# A nanobody against a DUF4258 domain-containing protein

The binder covers a surface of strands, loops and flanking helices on a DUF4258 domain-containing protein from Desulfurococcaceae, where hydrophobic side chains lie among charged ones. All structures and outcomes described here come from computational prediction, and real binding may differ.

Target sequence: MKIRYTLHALERIHQRGIAKELVEECIRNPDRDEKLEYAHRCIKKLNDMVLIVIYRKDNDSIMILTAFKSTKSINIYRIAAFTY

Starting nanobody (VHH): QVQLVESGGGSVQAGGSLRLSCAASGSTSSIKIKAWFRQAPGKGREGVAVIGSRPYYADAVKGRFTISQDNAKNTLYLQMNSLKPEDTAMYYCAALPYLVDAGTFYDENQWDYWGQGTQVTVSS

Predicted complex (target, then binder):
Amino acid sequence: MKIRYTLHALERIHQRGIAKELVEECIRNPDRDEKLEYAHRCIKKLNDMVLIVIYRKDNDSIMILTAFKSTKSINIYRIAAFTY
Amino acid sequence: QVQLVESGGGSVQAGGSLRLSCAASGSTSSIKIKAWFRQAPGKGREGVAVIGSRPYYADAVKGRFTISQDNAKNTLYLQMNSLKPEDTAMYYCAALPYLVDAGTFYDENQWDYWGQGTQVTVSS
Repeated sequence: MKIRYTLHALERIHQRGIAKELVEECIRNPDRDEKLEYAHRCIKKLNDMVLIVIYRKDNDSIMILTAFKSTKSINIYRIAAFTY
Repeated sequence: QVQLVESGGGSVQAGGSLRLSCAASGSTSSIKIKAWFRQAPGKGREGVAVIGSRPYYADAVKGRFTISQDNAKNTLYLQMNSLKPEDTAMYYCAALPYLVDAGTFYDENQWDYWGQGTQVTVSS
């Protein structure tokens, strides 16, 4: 499966100091991987943080939209805070 | 590059109303999702409302606040009715250049563009 990055994703992982290798490890071996309404969310535990990768899945490829780190618990992402 | 500027904050008594505005400038055609966040003293920044294909709200404001936008004016609005002292916070406008679902709006670390904030103070 091919992993590609939008220009935005490349800029953000650079600005945030996140290695592509870490992003791709999250894709290959996530602690959580969820299909959402417009994208997928992959979460990997780090020491005192989590890595979140937002991606879109095409038939035989993955497009990384962004990645960021958070101090929030991995469990908090299970509960949507917003409703219509 | 996108710039966001909030306005419309102020002081109001409980039960009152305020309307916040967020003017966007720069490469505004690249914006796909917009949101309001707020931060009360001593607390973390929390999501209030988001508008992408449809509006979504935090439970604490549902039924009282309405997010809307005027694309011709590149302006995002937050109509705040039935204000409570616990709504006192600095309110921030935020934007993303891609579509994601409501679940990702919870994390402030995801958002790319931020305004400087406008203060809302609700007294009893």

Numbering is sequential along each chain and follows no antibody scheme. Residues belong to the binder unless assigned to the target. Each mutant is made from, and compared with, the best design so far, called the baseline.

## Ile33→Ser

Ile33, in CDR1, has no steady contact with the target. With serine in its place, predicted binding rises, and the mutant becomes the baseline. Ser33 also lacks a steady partner, but Asp101 in CDR3 gains hydrogen bonds to the backbone of target Glu37 and Tyr38, so the benefit is probably indirect.

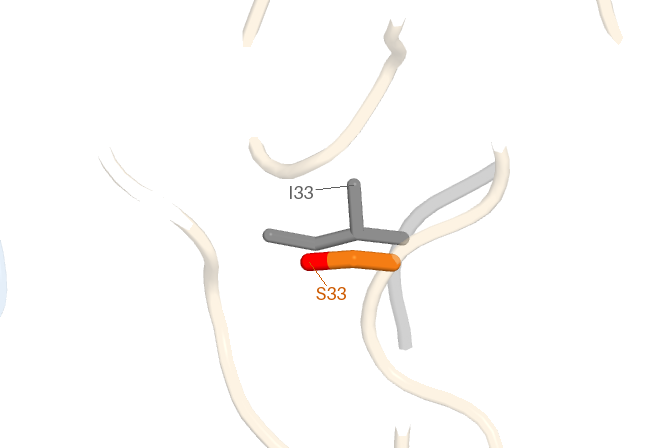
Ile33→Ser is shown with the old side chain gray and the new one orange; target residues, blue in other close-ups, are too distant to appear. The close-ups each come from a single predicted structure, whose polar contacts are dashed; only those that persist from model to model count as bonds in the text.

## Ser53→Arg, Tyr98→Phe, Glu108→Asp and Gln110→Met

Ser53 in CDR2 hydrogen-bonds to target Tyr38. In CDR3, Tyr98 rests on target Leu65 and Thr66, Glu108 forms a salt bridge with target Lys72, and Gln110 lies against target Phe68. Together, the changes seem to leave modelled affinity higher, and all four are kept. Arg53 touches the tyrosine without the hydrogen bond, while the other contacts persist. The less polar Phe98 and Met110 may suit their hydrophobic neighbours, though no single change can be credited.

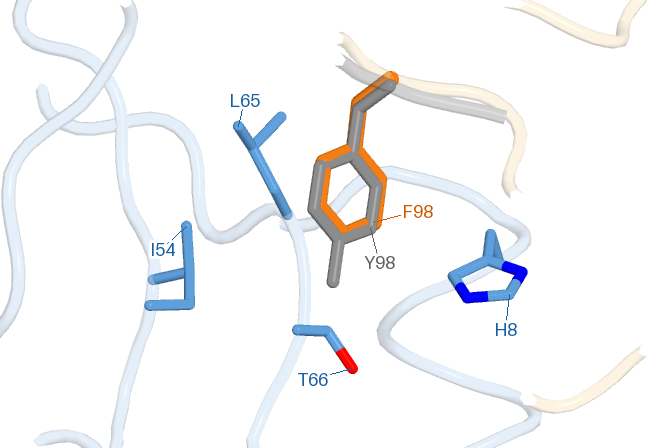
Tyr98→Phe is shown beside target His8, Ile54, Leu65 and Thr66.

## Arg54→Ile and Phe98→Trp

Arg54 in CDR2 forms a salt bridge with target Glu37, and Phe98 sits on target Leu65 and Thr66. The mutant's predicted affinity comes out far behind the baseline. The bridge disappears, Trp98 additionally reaches target Ile54, and the binder shifts, with Arg53 taking over the pairing with target Glu37. Either the lost charge or the larger ring could be responsible.

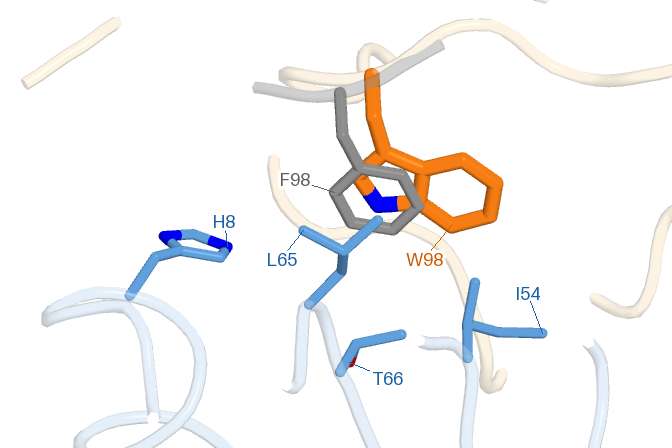
Phe98→Trp is shown with target His8, Ile54, Leu65 and Thr66.

## Leu99→Val and Gly103→Leu

In CDR3, Leu99 leans on target Tyr38, and the Gly103 backbone hydrogen-bonds to target Arg41. Given these changes, expected binding drops steeply. Val99 still meets the tyrosine, but Leu103 loses the hydrogen bond and only grazes target Ala80. That lost bond may matter, although the shorter side chain at 99 could contribute.

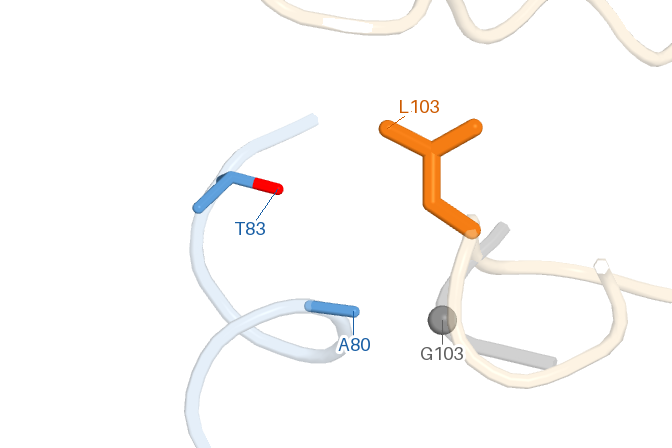
Gly103→Leu is shown near target Ala80 and Thr83.

## Asp108→Ala and Asp112→Glu

Asp108 pairs with target Lys72, while Asp112, also in CDR3, hydrogen-bonds to target His8 and forms salt bridges with target Arg12 and Arg16. These changes appear to leave computed affinity much lower. The binder can no longer be placed reliably, so its new contacts are unknown. Alanine removes a charge, and glutamate may carry another beyond its partners.

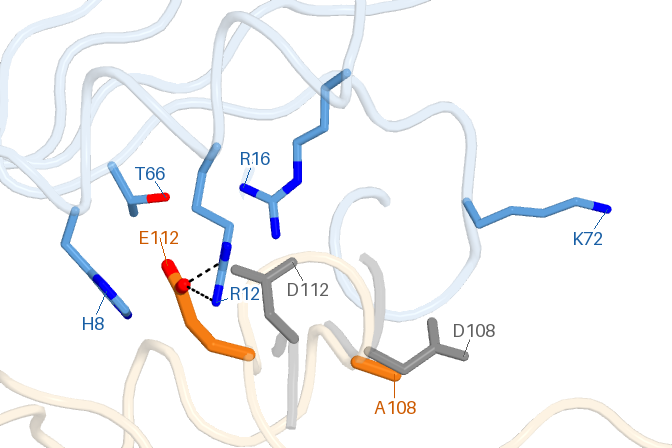
Asp112→Glu and Asp108→Ala are shown with target His8, Arg12, Arg16 and Lys72.

## Gly103→Ser and Tyr106→Pro

Gly103 meets target Arg41 through its backbone, and Tyr106 in CDR3 has no steady partner. In predicted affinity this mutant comes out far ahead, and it becomes the baseline. Ser103 hydrogen-bonds to the arginine, and Pro106 brushes target Lys72 and Ile76. Neighbouring Asp107 now lies against target Ile76 and Tyr77, hydrogen-bonding to the latter. The small hydroxyl side chain, a loop stiffened by proline, or both may account for the gain.

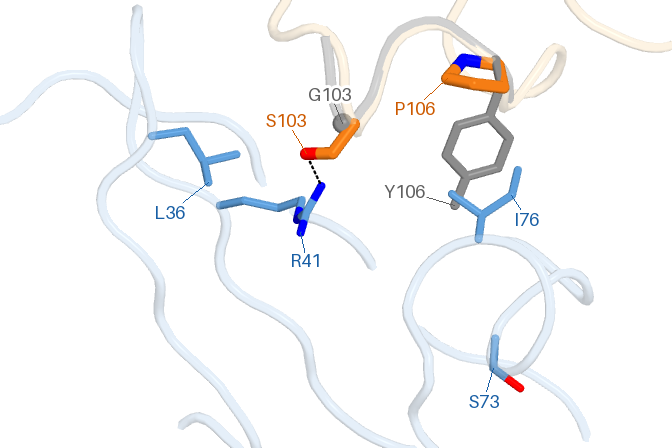
Gly103→Ser and Tyr106→Pro are shown with target Leu36, Arg41, Ser73 and Ile76.

## Asp101→Lys

Asp101 hydrogen-bonds to the backbone of target Glu37, Tyr38 and Ala39, despite lying near the glutamate's negative charge. With lysine here, modelled binding falls sharply, and no dependable complex emerges. Although lysine would complement that charge, the target loop probably needs an acceptor for its backbone amides, a role lysine's side chain cannot fill.

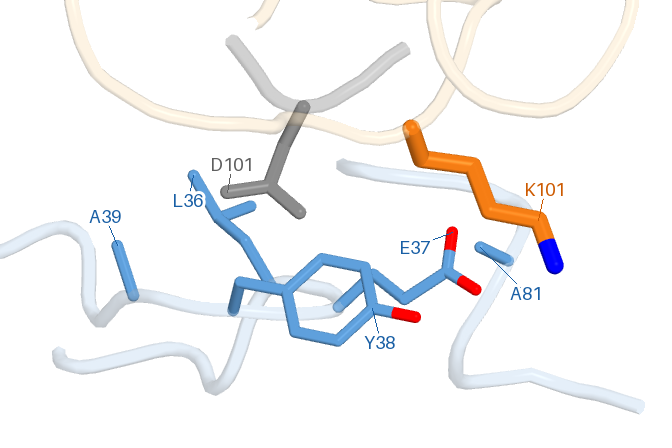
Asp101→Lys is shown beside target Leu36, Glu37, Tyr38 and Ala39.

## Asp107→Asn

Asp107 nestles against target Phe68, Ile76 and Tyr77 and hydrogen-bonds to target Ser70 and Tyr77. It would seem that asparagine leaves predicted affinity far lower. Of those contacts, Asn107 retains only the phenylalanine. Since the two side chains are nearly the same size, the likely requirement is a carboxylate that accepts bonds from both target hydroxyls.

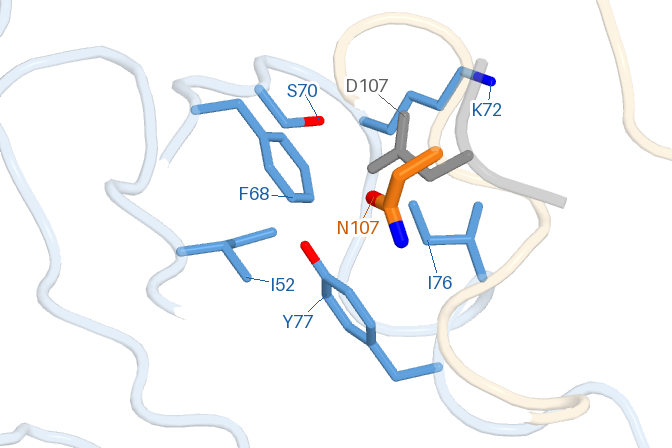
Asp107→Asn is shown among target Phe68, Ser70, Ile76 and Tyr77.

## Arg54→Tyr, Val100→Thr, Asp101→Arg and Asn109→Tyr

Arg54 and Asp101 engage the target's Glu37 loop, and Val100 skims target Tyr38. Asn109 touches target Phe68 and bonds through its backbone to target Arg16. The mutant's expected affinity trails the baseline by a wide margin. Its position on the target is uncertain; losing Asp101 is a plausible cause, but the changes cannot be separated.

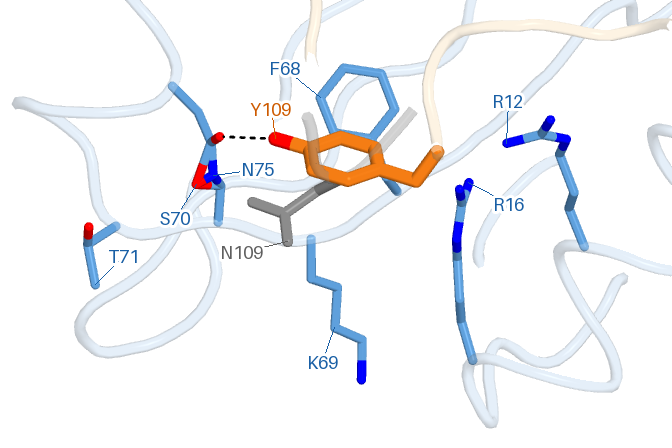
Asn109→Tyr is shown with target Arg12, Arg16, Phe68 and Lys69.

## Arg54→Asn and Asp101→Tyr

Arg54 pairs with the side chain of target Glu37, while Asp101 holds the surrounding backbone. With both replaced, computed binding drops heavily. The prediction settles on no trustworthy arrangement, perhaps because two attachments to the same loop are removed at once.

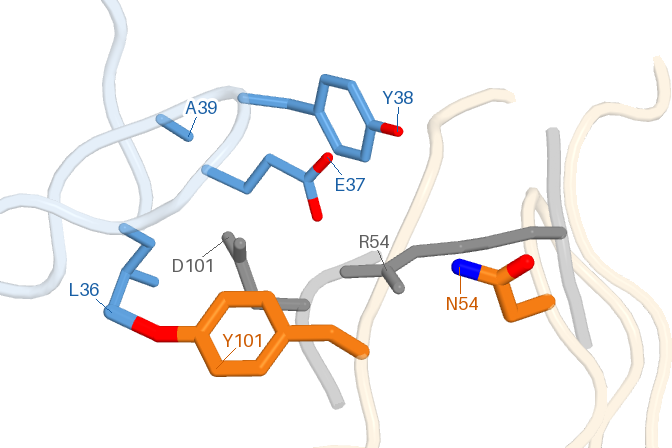
Asp101→Tyr and Arg54→Asn are shown with target Leu36, Glu37, Tyr38 and Ala39.

## Arg53→Lys, Phe98→Leu, Ser103→Arg and Thr104→Tyr

Arg53 rests on target Tyr38, and Phe98 on target His8, Leu65 and Thr66. Ser103 and Thr104 both hydrogen-bond to target Arg41. The changes appear to leave modelled affinity much lower. The binder shifts: Lys53 keeps its contact, Leu98 loses the histidine, and Arg103 and Tyr104 reach target Leu36. Of these two, only Arg103 bonds to target Arg41, through its backbone. Their bulk may displace CDR3, since Asp101 and Asp107 also lose contacts.

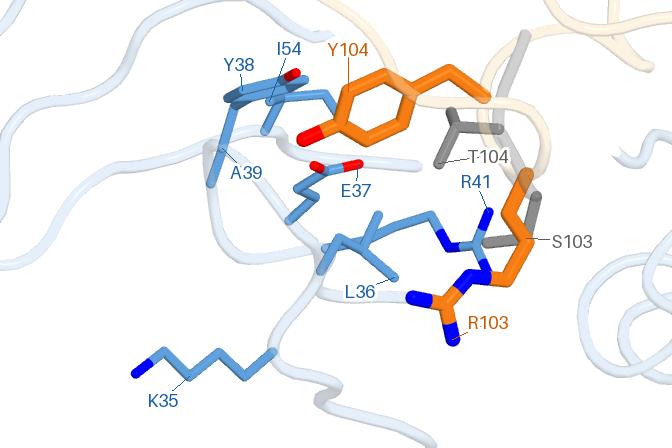
Thr104→Tyr and Ser103→Arg are shown near target Leu36, Arg41 and Ile54.

## Phe98→Tyr and Asp108→Glu

These changes restore two starting residues, where Phe98 touches target His8, Leu65 and Thr66 and Asp108 pairs with target Lys72. Set against the baseline, predicted affinity comes out far behind. Tyr98 keeps only the threonine, and Glu108 has no steady partner. Glutamate makes the salt bridge in an earlier design, so its fit may depend on the surrounding loop; the added hydroxyl at 98 could also be costly.

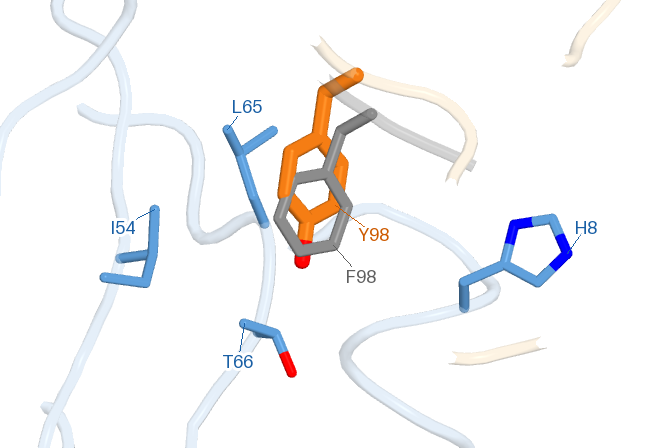
Phe98→Tyr is shown with target His8, Ile54, Leu65 and Thr66.

## Asp108→Ser

Here Asp108, the partner of target Lys72, is changed alone. Given serine, expected binding drops markedly. Ser108 makes no lasting contact, and Asp107 loses its hydrogen bond to target Tyr77. The salt bridge probably both attracts the target and steadies this stretch of CDR3.

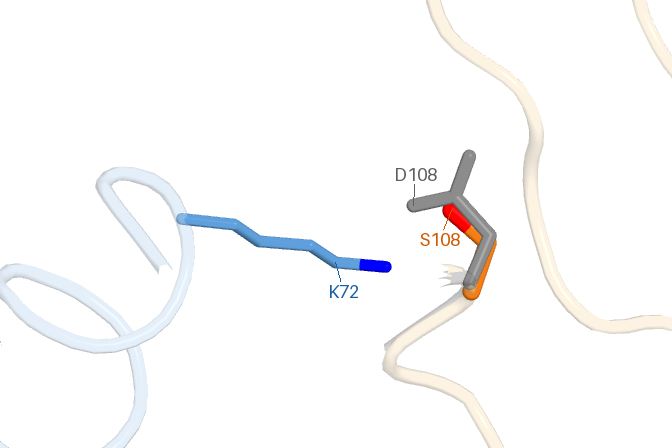
Asp108→Ser is shown beside target Lys72.

## Leu96→Thr and Ser103→Tyr

Leu96 in CDR3 makes glancing contact with target His8, and Ser103 hydrogen-bonds to target Arg41. The pair of changes seems to leave computed affinity far lower. The complex is too uncertain to assign contacts. Crowding at 103 would agree with the leucine and arginine mutants, but each of these also carries other changes.

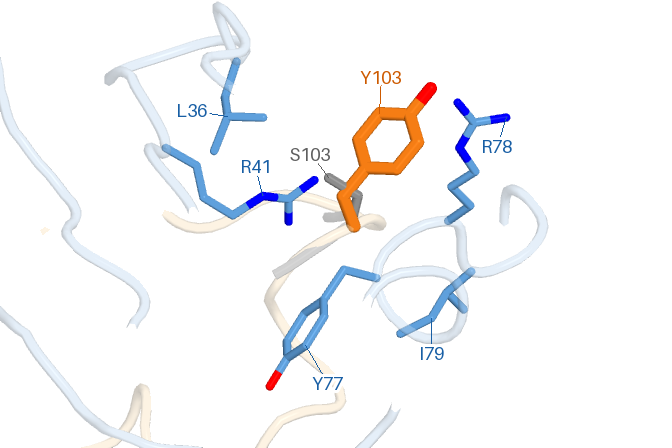
Ser103→Tyr is shown with target Leu36, Arg41 and Tyr77.

## Tyr56→Leu

Tyr56 in CDR2 hydrogen-bonds to target Glu37. The leucine mutant's modelled affinity falls far short of the baseline. Leu56 only brushes target Thr83 and Tyr84, while Asp107 and Asn109 lose some packing. Leucine has no hydroxyl to offer the glutamate, which likely explains part of the loss, though the ring may matter too.

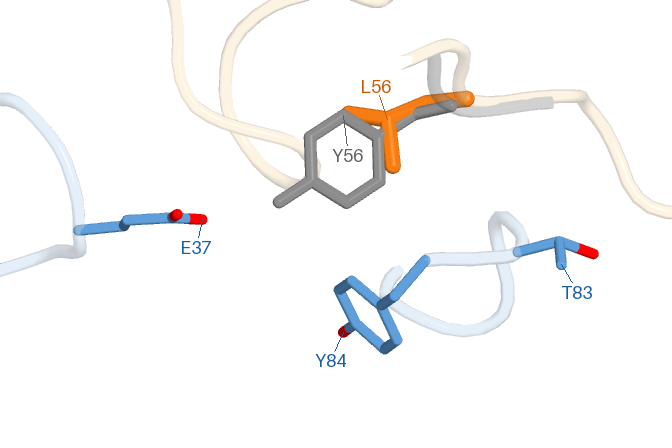
Tyr56→Leu is shown with target Glu37, Thr83 and Tyr84.

## Val100→Phe and Asn109→Tyr

Val100 lightly touches target Tyr38, and Asn109 contacts target Arg16 and Phe68. With aromatic residues at both positions, predicted binding drops steeply. No reliable placement is found, so contacts cannot explain the result; either ring may be too large for its site.

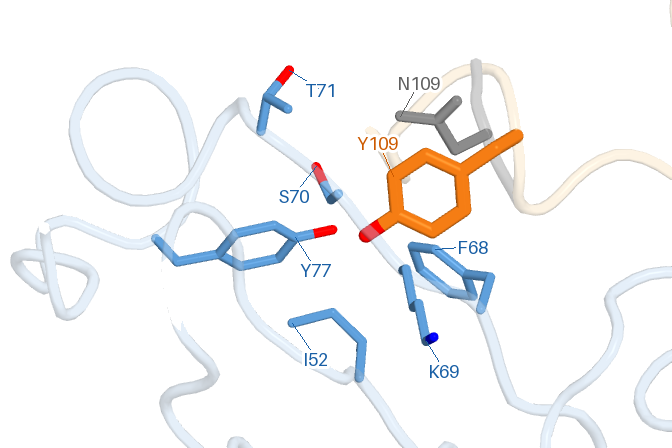
Asn109→Tyr is shown near target Phe68, Lys69, Ser70 and Tyr77, with the mutant laid onto the baseline's pose.

## Phe98→Leu and Asp101→Tyr

Phe98 lies on target His8, Leu65 and Thr66, and Asp101 holds the backbone of the target's Glu37 loop. It would seem that these changes leave expected affinity much lower. The binder's position is again unresolved, as in every mutant lacking Asp101, which suggests that this loss contributes.

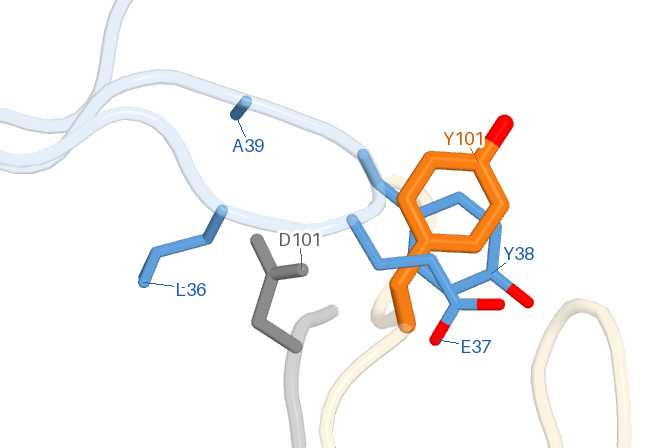
Asp101→Tyr is shown beside target Leu36, Glu37, Tyr38 and Ala39, with the mutant superposed on the baseline's pose.

## The best design and what the predictions favor

The best design carries Ile33→Ser, Ser53→Arg, Tyr98→Phe, Gly103→Ser, Tyr106→Pro, Glu108→Asp and Gln110→Met. It is predicted to bind far better than the starting nanobody, with a confidently modelled interface.

Final sequence: QVQLVESGGGSVQAGGSLRLSCAASGSTSSIKSKAWFRQAPGKGREGVAVIGRRPYYADAVKGRFTISQDNAKNTLYLQMNSLKPEDTAMYYCAALPFLVDASTFPDDNMWDYWGQGTQVTVSS

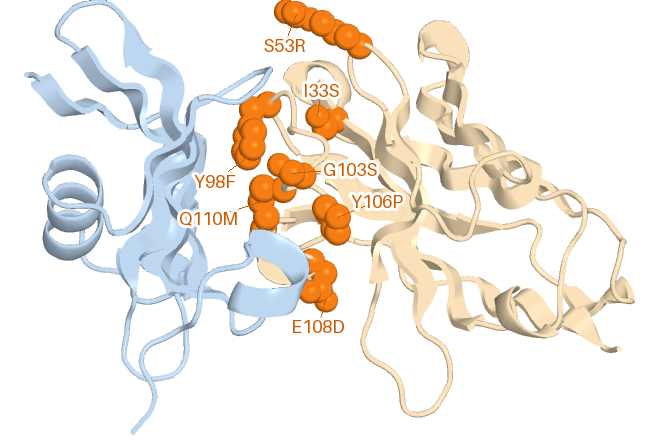
The final complex is shown with the target pale blue, the binder pale orange and side chains that differ from the start as orange spheres.

The predictions favor an interface carried by CDR3 and its precisely placed aspartates. Asp101 holds the target backbone from Glu37 to Ala39, Asp107 bonds to target Ser70 and Tyr77, and Asp108 pairs with target Lys72; single changes support all three. Asp112 engages target His8, Arg12 and Arg16, although it is tested only in combination. From CDR2, a hydrogen-bonding Tyr56 is favored opposite target Glu37, probably helped by the positive Arg54.

With less certainty, because the changes come in groups, the predictions favor phenylalanine at 98 against target Leu65 and Thr66, methionine at 110 against target Phe68, proline at 106, and small hydroxyl side chains at 103 and 104 beside target Arg41. They disfavor neutralizing or reversing the aspartates' charges, removing the partners of target Glu37, and adding bulk at positions 98, 100, 103, 104 or 109.